Side chains at the interface of a minibinder and a bacterial DUF4442 protein

The target, a bacterial DUF4442 domain-containing protein: MQNLANAMLKEFGKTEVPMIGFCEPEILKISAEEIAVRIPLNDRTKNHLQSMYIGTLTVGADIAGGLLAFSMIKQMDLPIDLVFKDFKADFLKRPEADVTFRCTEGAKIQKMVQSTMSDGERVTEPIAITAYCPDKFGEEAVATFILTLSLKKRT

The starting minibinder, 66 residues long: SQKHVNWLRAVLRLLQEDYREAPREVARKGGASPADRERLRQLREDIAAAKRNLAQQEAAERLRRQ

Predicted complex (target, then binder):
């Protein structure tokens, strides 16, 4: 699962969304329940203060919030449009090392996919993502995000 | 769709390239650890799963074209 998900993410970043590919994200863990994605802090991803650039943090949250649904849609060729309705962030500590983005809402996301496939209606739910820098701050959050995921079966 | 099938093939090729390259990486560092062996096992499983899914999607696309 993890190697397949990383291959899918690499291909998607190469051919569809170059900004995702530019960040060189790596899936550290993926299951039906959760995902953890790391983005390295380096010359490509840093800001002028040597922390991770806010745009890079947005890419990491996007992947962590969307990849479980995206993977299901792509592997099964489901006719579902995936968008984020809104994006909220709280920045708590400076991300001065590689950042890991974690989402544990896989059960909710799976139900969303099943729901829109079953009745064709748009389903919209908030998805929580936590970012942390294990090399600098251990398990303490450096940022939190709420991304509102919206799925709609195409007619 | 054919675009979707082509995308799945590209993903499978990336996995297969990783699998071909992994023994070379192990040789360069002087031998396979238990972690290296587990990684190769997981790659084989992921390749097998990707092949099954691709075959299913190819069959579905072939049926749509008839």
């Amino acid at each position: 699962m993890q190697n397949l998900a990383n291959a899918m993410l690499k291909e998607f970043g190469k051919t569809e969304v170059p900004m995702i590919g530019f960040c060189e994200p790596e899936i550290l863990k993926i299951s039906a329940e959760e995902i953890a994605v790391r983005i390295p802090l380096n010359d490509r991803t840093k800001n002028h203060l040597q922390s991770m650039y806010i745009g890079t943090l947005t890419v990491g949250a996007d992947i962590a919030g969307g990849l479980l649904a995206f993977s299901m849609i792509k592997q099964m060729d489901l006719p579902i449009d995936l968008v984020f309705k809104d994006f909220k962030a709280d920045f708590l500590k400076r991300p001065e090392a590689d950042v890991t983005f974690r989402c544990t809402e896989g059960a909710k996301i799976q139900k969303m996919v099943q729901s829109t496939m079953s009745d064709g209606e748009r389903v919209t739910e908030p998805i929580a993502i936590t970012a942390y820098c294990p090399d600098k701050f251990g398990e303490e959050a450096v940022a939190t995000f709420i991304l509102t995921l919206s799925l709609k079966k195409r007619t | 769709s054919q675009k979707h099938v082509n995308w799945l093939r590209a993903v499978l090729r990336l996995l297969q390239e990783d699998y071909r390259e992994a023994p070379r990486e192990v040789a360069r560092k002087g031998g396979a650890s238990p972690a290296d062996r587990e990684r190769l096992r997981q790659l084989r499983e992921d390749i097998a799963a990707a092949k099954r899914n691709l075959a299913q999607q190819e069959a579905a696309e072939r049926l749509r074209r008839q």

The site has two parts. One is the target's N-terminus and the helix that follows, including Met1, Asn3, Leu4, Ala7, Met8, Lys10 and Glu11. The other is formed by helical residues Lys74 and Gln75 and the loop residue Asp77. Two binder helices lie against this surface.

All structures and binding effects described here are computed, and none is measured. Each round compares a variant with the reference, the best design so far, which at first is the starting minibinder. Substitutions always refer to the binder.

1. Binder Val11 rests against target Ala7, Met8 and Glu11, binder Leu43 against target Asn3, and binder Asp46 hydrogen-bonds to the target's N-terminal residues. What does V11A+L43A+D46A do? Prediction: The variant ranks far lower, and the model cannot place it reliably on the target. Alanine probably strips away both nonpolar contact and hydrogen bonds, but the loss cannot be divided among the three substitutions.

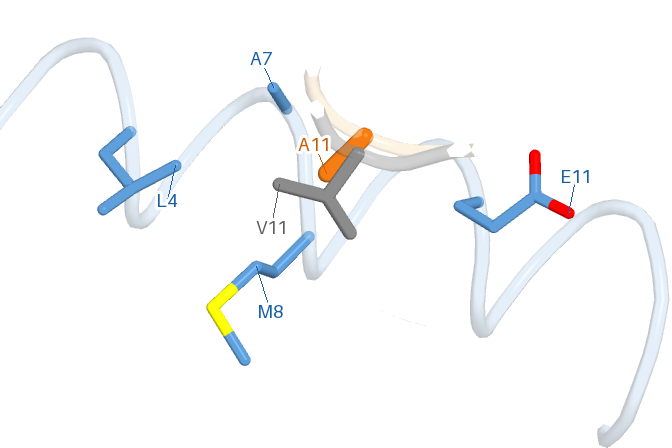
V11A beside target Leu4, Ala7, Met8 and Glu11, with the old side chain gray, the new one orange and target residues blue. Throughout, dashed lines are the polar contacts of just the one model drawn; a bond that most other predictions lack is treated as absent in the text.

2. Binder Leu14 lies on the first helix against target Ala7, Lys10 and Glu11. How does the aromatic substitution L14Y fare? Prediction: It is expected to hurt, and leucine stays. No dependable binding arrangement emerges, so we can only infer that a long, rigid ring fits this stretch of the target helix less well.

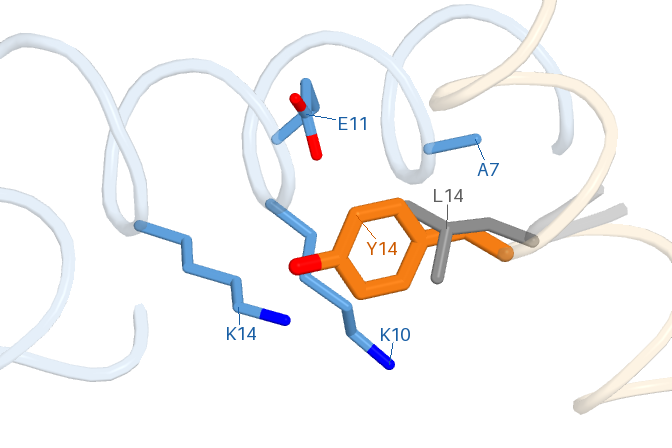
L14Y with target Ala7, Lys10, Glu11 and Lys14.

3. Binder Ala10, within the first helix, touches target Glu11. What follows from A10P? Prediction: Binding is expected to be far weaker, and the complex is left poorly defined. Proline lacks the backbone NH that a helical hydrogen bond needs, so it may distort the helix that carries much of the interface.

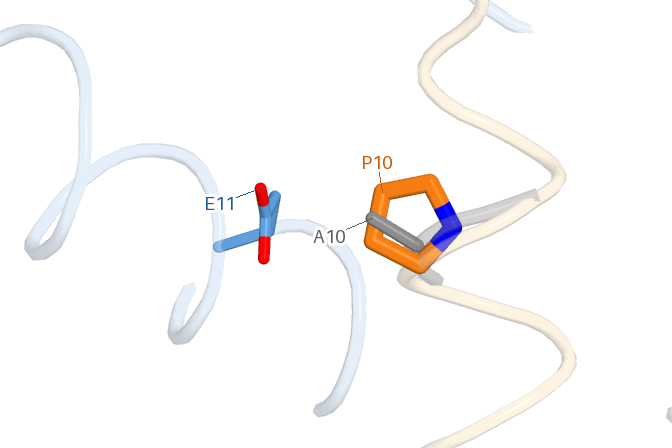
A10P next to target Glu11.

4. Binder Leu63, late in the second helix, has no lasting contact with the target. What about L63A? Prediction: The ranking is essentially unchanged, and the reference keeps leucine. Alanine makes no stable contact either, as suits a position outside the interface.

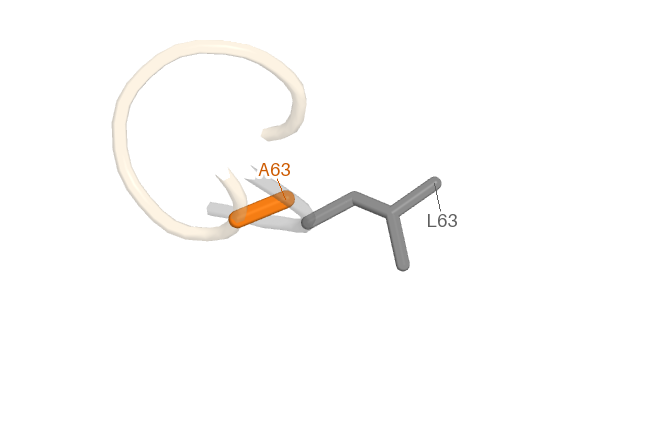
L63A, with no target residue near enough to draw.

5. Binder Leu43, on the second helix, leans on target Asn3. What happens when L43N offers that polar residue a polar partner? Prediction: The variant is less likely to bind, by the model, and its placement is uncertain. Two amides can hydrogen-bond only if their geometry allows, and leucine's nonpolar surface may simply cover Asn3 better or support the binder's helix.

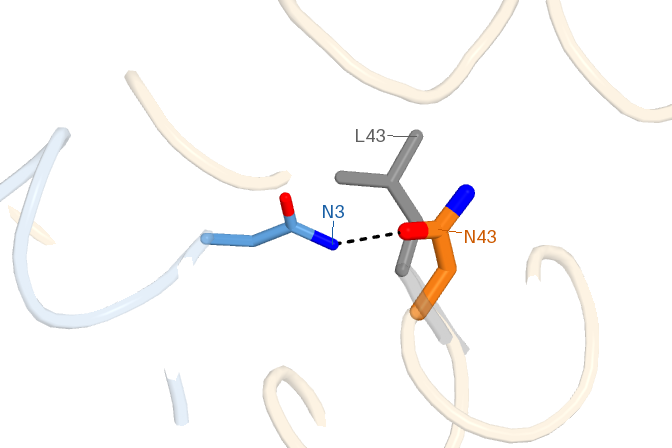
L43N beside target Asn3.

6. Binder Leu15 sits among target Asn3, Leu4 and Ala7. What is the effect of L15Y? Prediction: It ranks far below the reference, with no trustworthy pose. A plausible reading is that leucine fills a snug, largely nonpolar space that cannot take a ring and its hydroxyl.

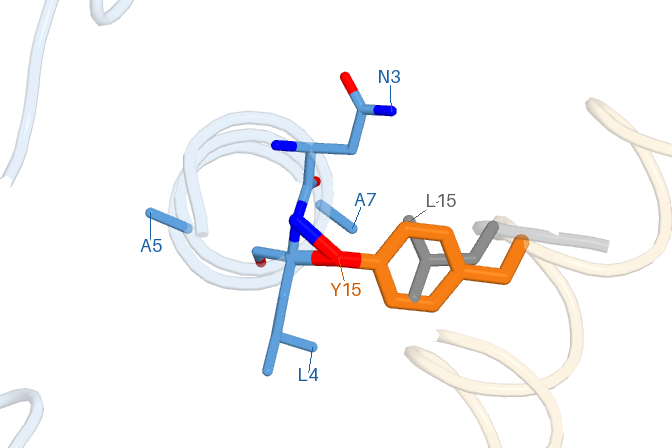
L15Y among target Asn3, Leu4, Ala5 and Ala7.

7. Binder Gln57, on the second helix, only grazes target Gln75, Met76 and Asp77. How does the nonpolar substitution Q57L compare? Prediction: It ranks about level, so glutamine remains. Leucine just brushes target Gln75 and Asp77, while binder Leu14 loses its contact with target Glu11. The new side chain probably buries too little surface to matter.

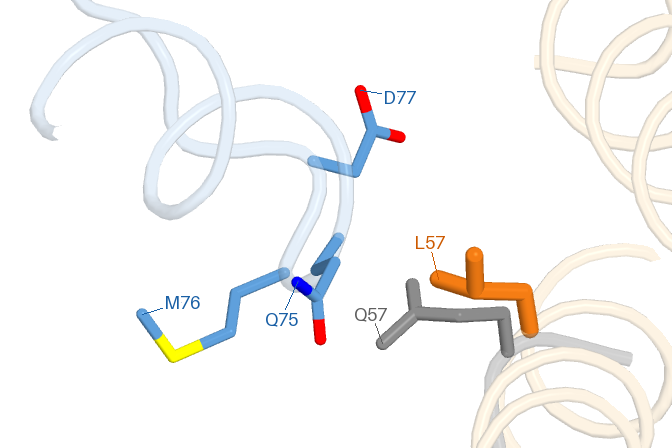
Q57L near target Gln75, Met76 and Asp77.

8. Binder Gln42, also on the second helix, makes only glancing contact with target Asn3. What comes of shortening it with Q42S? Prediction: The substitution is expected to help, and this variant becomes the reference. Ser42 hydrogen-bonds to target Asn3. Its short side chain likely holds a hydroxyl at a suitable distance, with less flexibility to give up than glutamine.

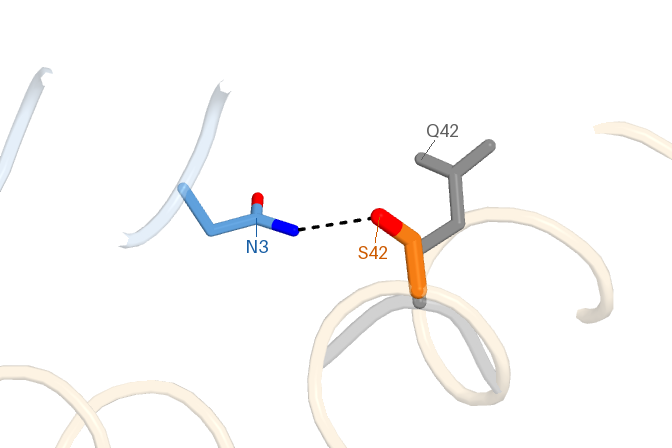
Q42S beside target Asn3.

9. Binder Asp46 nestles against target Met1, Asn3 and Leu4, hydrogen-bonding to their backbone and to the Asn3 side chain. Where does D46M rank? Prediction: Far lower, and the model finds no convincing complex. Backbone NH groups at the start of a helix lack their usual partners, and a carboxylate can cap them. Methionine cannot do the same job, which probably explains the drop.

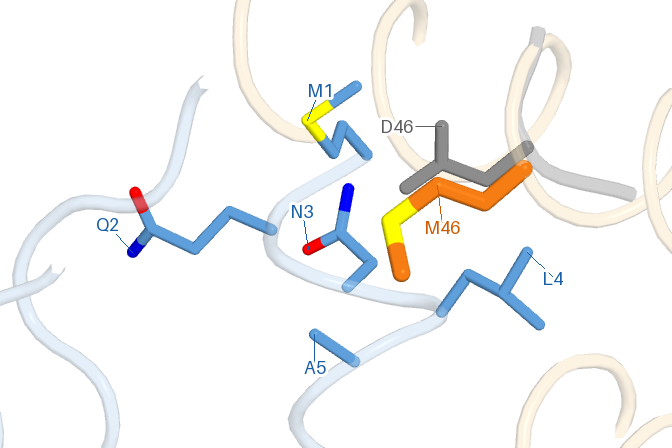
D46M laid onto the reference's pose, with target Met1, Gln2, Asn3, Leu4 and Ala5.

10. Binder Trp7, on the first helix, covers target Met8, Glu11 and Lys74. What does the smaller ring of W7F bring? Prediction: Modelled binding is about the same, and the reference is retained. Phe7 keeps those partners and adds target Phe12, while binder Lys3 gains a salt bridge to target Glu16. Either ring seems adequate, and added contacts need not mean a higher rank.

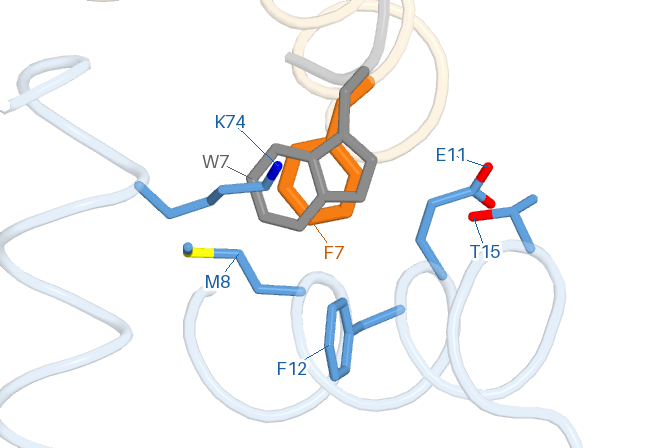
W7F with target Met8, Glu11, Phe12, Thr15 and Lys74.

11. Return to binder Ala10 and its contact with target Glu11. How does A10Y fare? Prediction: It is predicted to diminish binding sharply, and no reliable pose results. Tyrosine, unlike proline, keeps its backbone NH, so here the likelier problem is bulk close to the target helix.

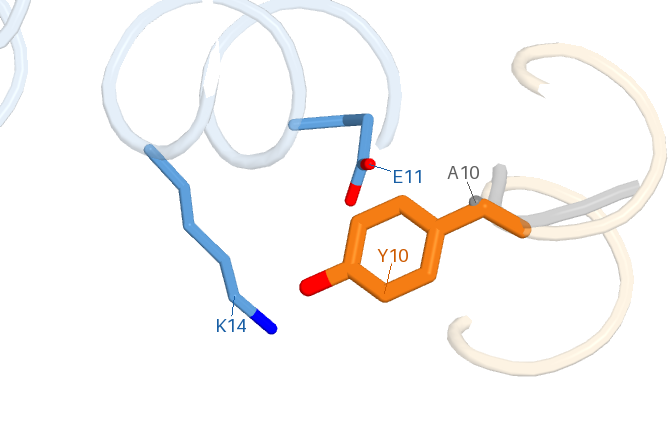
A10Y laid onto the reference's pose, with target Glu11 and Lys14.

12. Binder Asn53, on the second helix, hydrogen-bonds to the backbone of target Gln75. Histidine can also form hydrogen bonds, so what does N53H do? Prediction: The variant is much less likely to bind, by the model, which cannot settle its position. The ring may be the wrong shape for the space beside Gln75, whatever its bonding capacity.

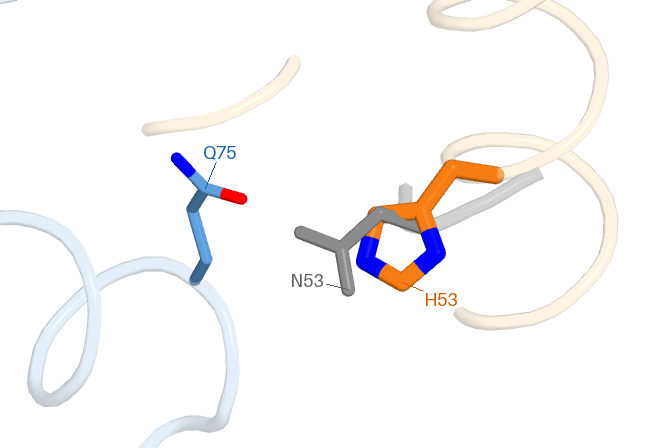
N53H beside target Gln75.

13. Binder His4, early in the first helix, hydrogen-bonds to the backbone of target Lys74 and touches both Lys74 and Asp77. What follows from H4N? Prediction: The variant ranks far higher and becomes the reference. Asn4 preserves those contacts and adds a hydrogen bond to the Lys74 side chain. Elsewhere, binder Trp7 reaches target Phe70, the backbone of binder Ser42 bonds to target Asn3, and binder Gln57 bonds to the backbone of target Gln75, though binder Asp46 no longer presses on target Leu4. A compact amide that both donates and accepts hydrogen bonds may suit Lys74 and let the binder seat better.

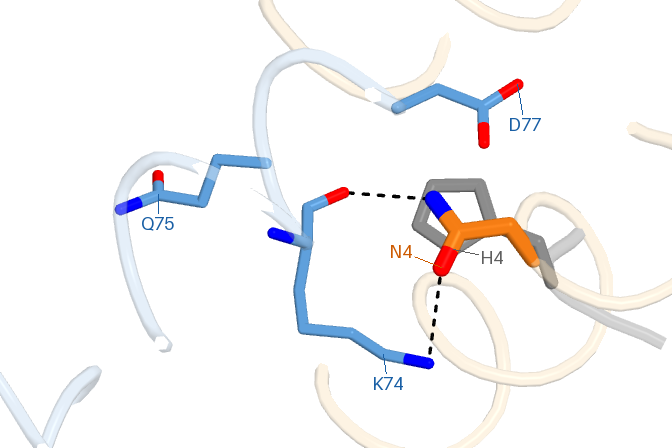
H4N with target Lys74, Gln75 and Asp77.

14. Binder Asn53 still bonds to the backbone of target Gln75. What if N53Q keeps the amide but lengthens it by one carbon? Prediction: It is expected to hurt greatly, and asparagine stays. Gln53 touches target Gln75 and bonds to its side chain instead of its backbone. Among other shifts, binder Ser42 loses its backbone bond to target Asn3, and binder Gln57 leaves target Met76 and bonds to the backbone of target Lys74. The extra reach may nudge the second helix, although these contacts do not fully explain so large a fall.

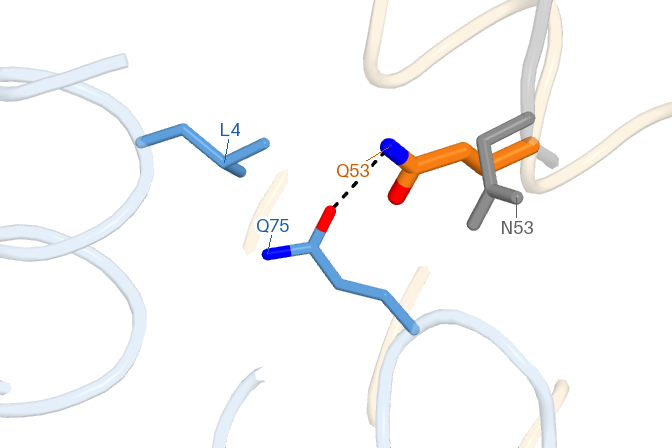
N53Q with target Leu4 and Gln75.

15. Binder Trp7 now contacts target Met8, Glu11, Phe70 and Lys74, binder Leu8 scarcely reaches target Lys74 and Gln75, and binder Asn53 holds the Gln75 backbone. What does W7F+L8F+N53I do? Prediction: The combination is predicted to boost binding, and all three substitutions enter the reference. Phe7 lies against target Met8, Glu11, Phe12 and Lys74, Phe8 against target Met8, Lys74 and Gln75, and Ile53 against target Gln75. Binder Lys3 gains a salt bridge to target Glu16, and binder Gln57 trades its contact with target Met76 for a bond to the Lys74 backbone. Broader nonpolar packing may outweigh the hydrogen bond lost at position 53. No single substitution can take the credit, since W7F was neutral on an earlier reference and the other two are not isolated.

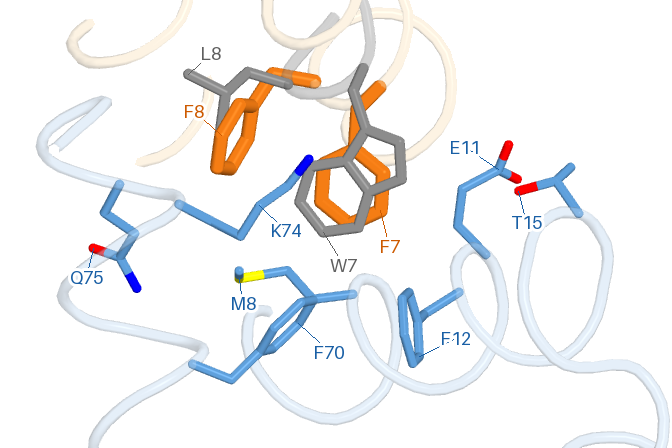
W7F+L8F with target Met8, Glu11, Phe12, Thr15, Phe70, Lys74 and Gln75.

16. Binder Asn4 bonds to target Lys74, binder Val11 meets target Ala7, Met8 and Glu11, and binder Leu43 meets target Asn3. How does N4K+V11I+L43S compare? Prediction: Modelled binding is far weaker, with no well-defined complex. Lysine may be repelled by target Lys74, isoleucine may crowd the target helix, and serine offers little packing surface. Any of these could contribute.

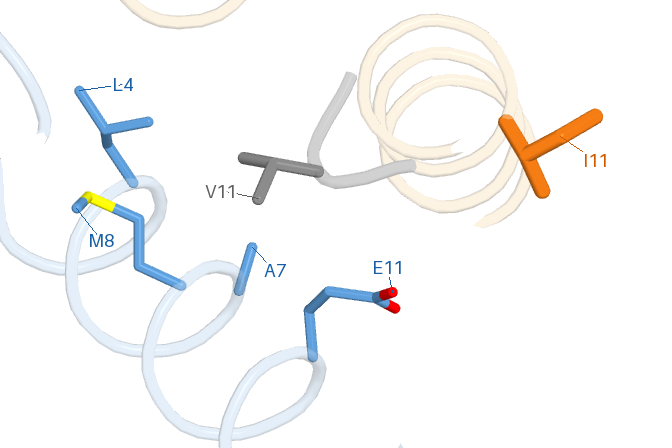
V11I laid onto the reference's pose, with target Leu4, Ala7, Met8 and Glu11.

17. In the current reference, binder Leu14 touches target Ala7 and Lys10. What about its isomer, through L14I? Prediction: The two rank about equally, and leucine is kept. Ile14 holds both contacts and also reaches target Glu11. Set beside the tyrosine result, this suggests that a medium-sized aliphatic side chain matters more than its exact branching.

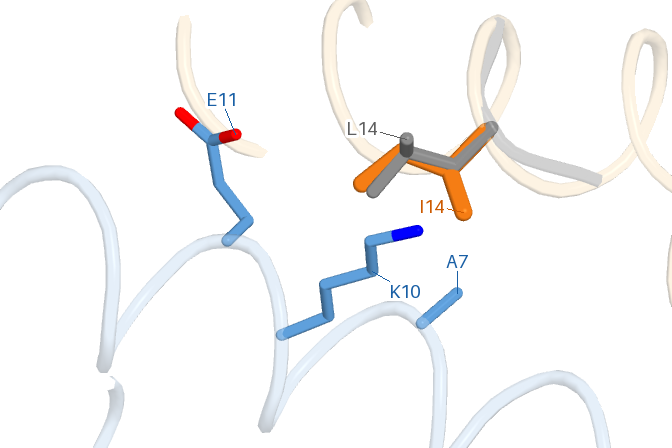
L14I with target Ala7, Lys10 and Glu11.

18. Binder Ala10 continues to rest on target Glu11. What is the effect of A10N? Prediction: Computed binding hardly moves, so alanine remains. Asn10 touches Glu11 and hydrogen-bonds to it, and binder Asn4 gains a bond to target Asp77. A modest side chain evidently fits, but the new bonds may only repay the cost of giving up water.

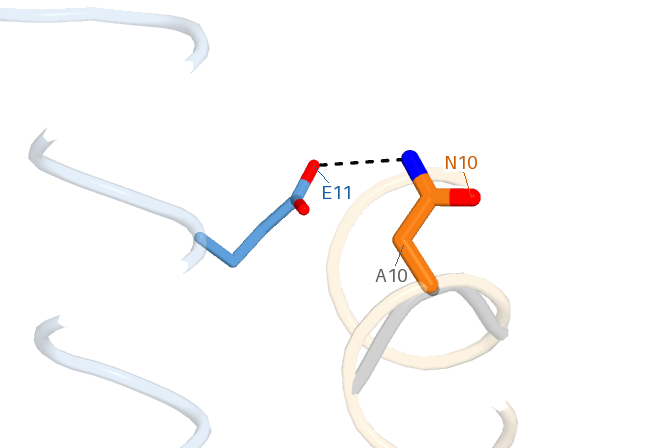
A10N next to target Glu11.

19. Binder Asn4 bonds to target Lys74, binder Val11 sits against target Ala7, Met8 and Glu11, and binder Asp46 bonds to the backbone of target Met1, Asn3 and Leu4. What comes of the larger, nonpolar set N4W+V11M+D46L? Prediction: The variant ranks far lower and cannot be placed with confidence. Losing polar anchors at both parts of the site is a likely cause, consistent with D46M, though this round does not separate the substitutions.

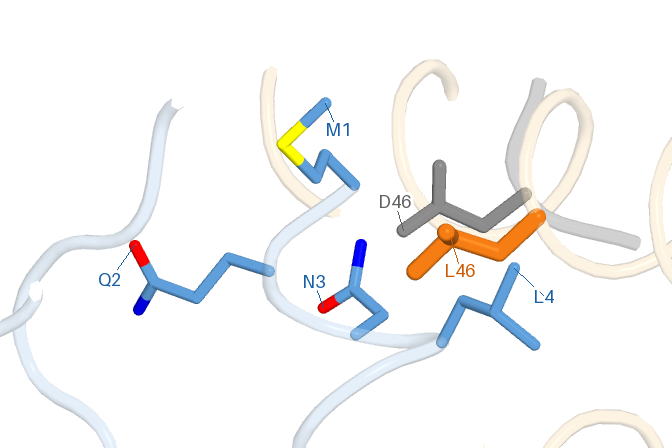
D46L laid onto the reference's pose, with target Met1, Gln2, Asn3 and Leu4.

The best design overall is the reference from round 15, which carries H4N+W7F+L8F+Q42S+N53I. It ranks far higher than the start, and its interface is modelled with confidence.

Its sequence: SQKNVNFFRAVLRLLQEDYREAPREVARKGGASPADRERLRSLREDIAAAKRILAQQEAAERLRRQ

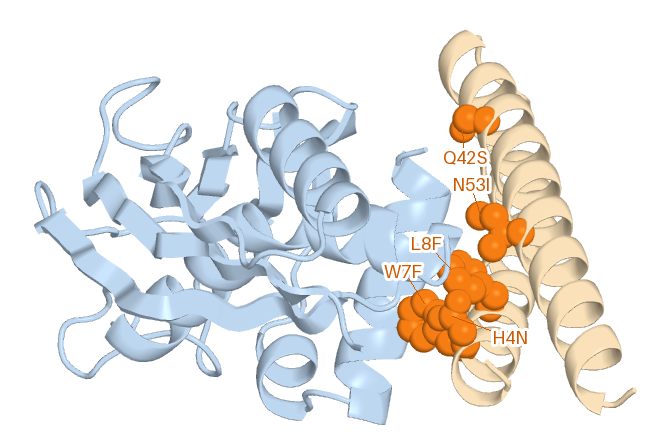
The whole final complex, with the target pale blue, the binder pale orange and the side chains that differ from the start as orange spheres.

What, then, does this target want from a binder? The predictions favor short polar side chains anchoring both parts of the site. Binder Asp46 caps the start of the target's first helix, with binder Ser42 bonding to target Asn3 nearby, while binder Asn4 engages both the backbone and the side chain of target Lys74.

Between these anchors, they favor nonpolar side chains matched to the space. On the binder, that means phenylalanine or tryptophan at 7, leucine or isoleucine at 14, and leucine at 15 and 43. Binder Phe8 and Ile53, both against target Gln75, are supported as a set with Phe7. Binder Val11 is sensible to keep, although it is only ever changed alongside other residues. Position 10 accepts alanine or asparagine, and the substitutions tried at 57 and 63 make little difference.

The predictions argue against proline at binder position 10, tyrosine at 10, 14 or 15, asparagine at 43, histidine or glutamine at 53, and a nonpolar replacement for Asp46. They also show that an extra contact or a chemically similar replacement does not guarantee a higher rank, probably because length and shape must fit too.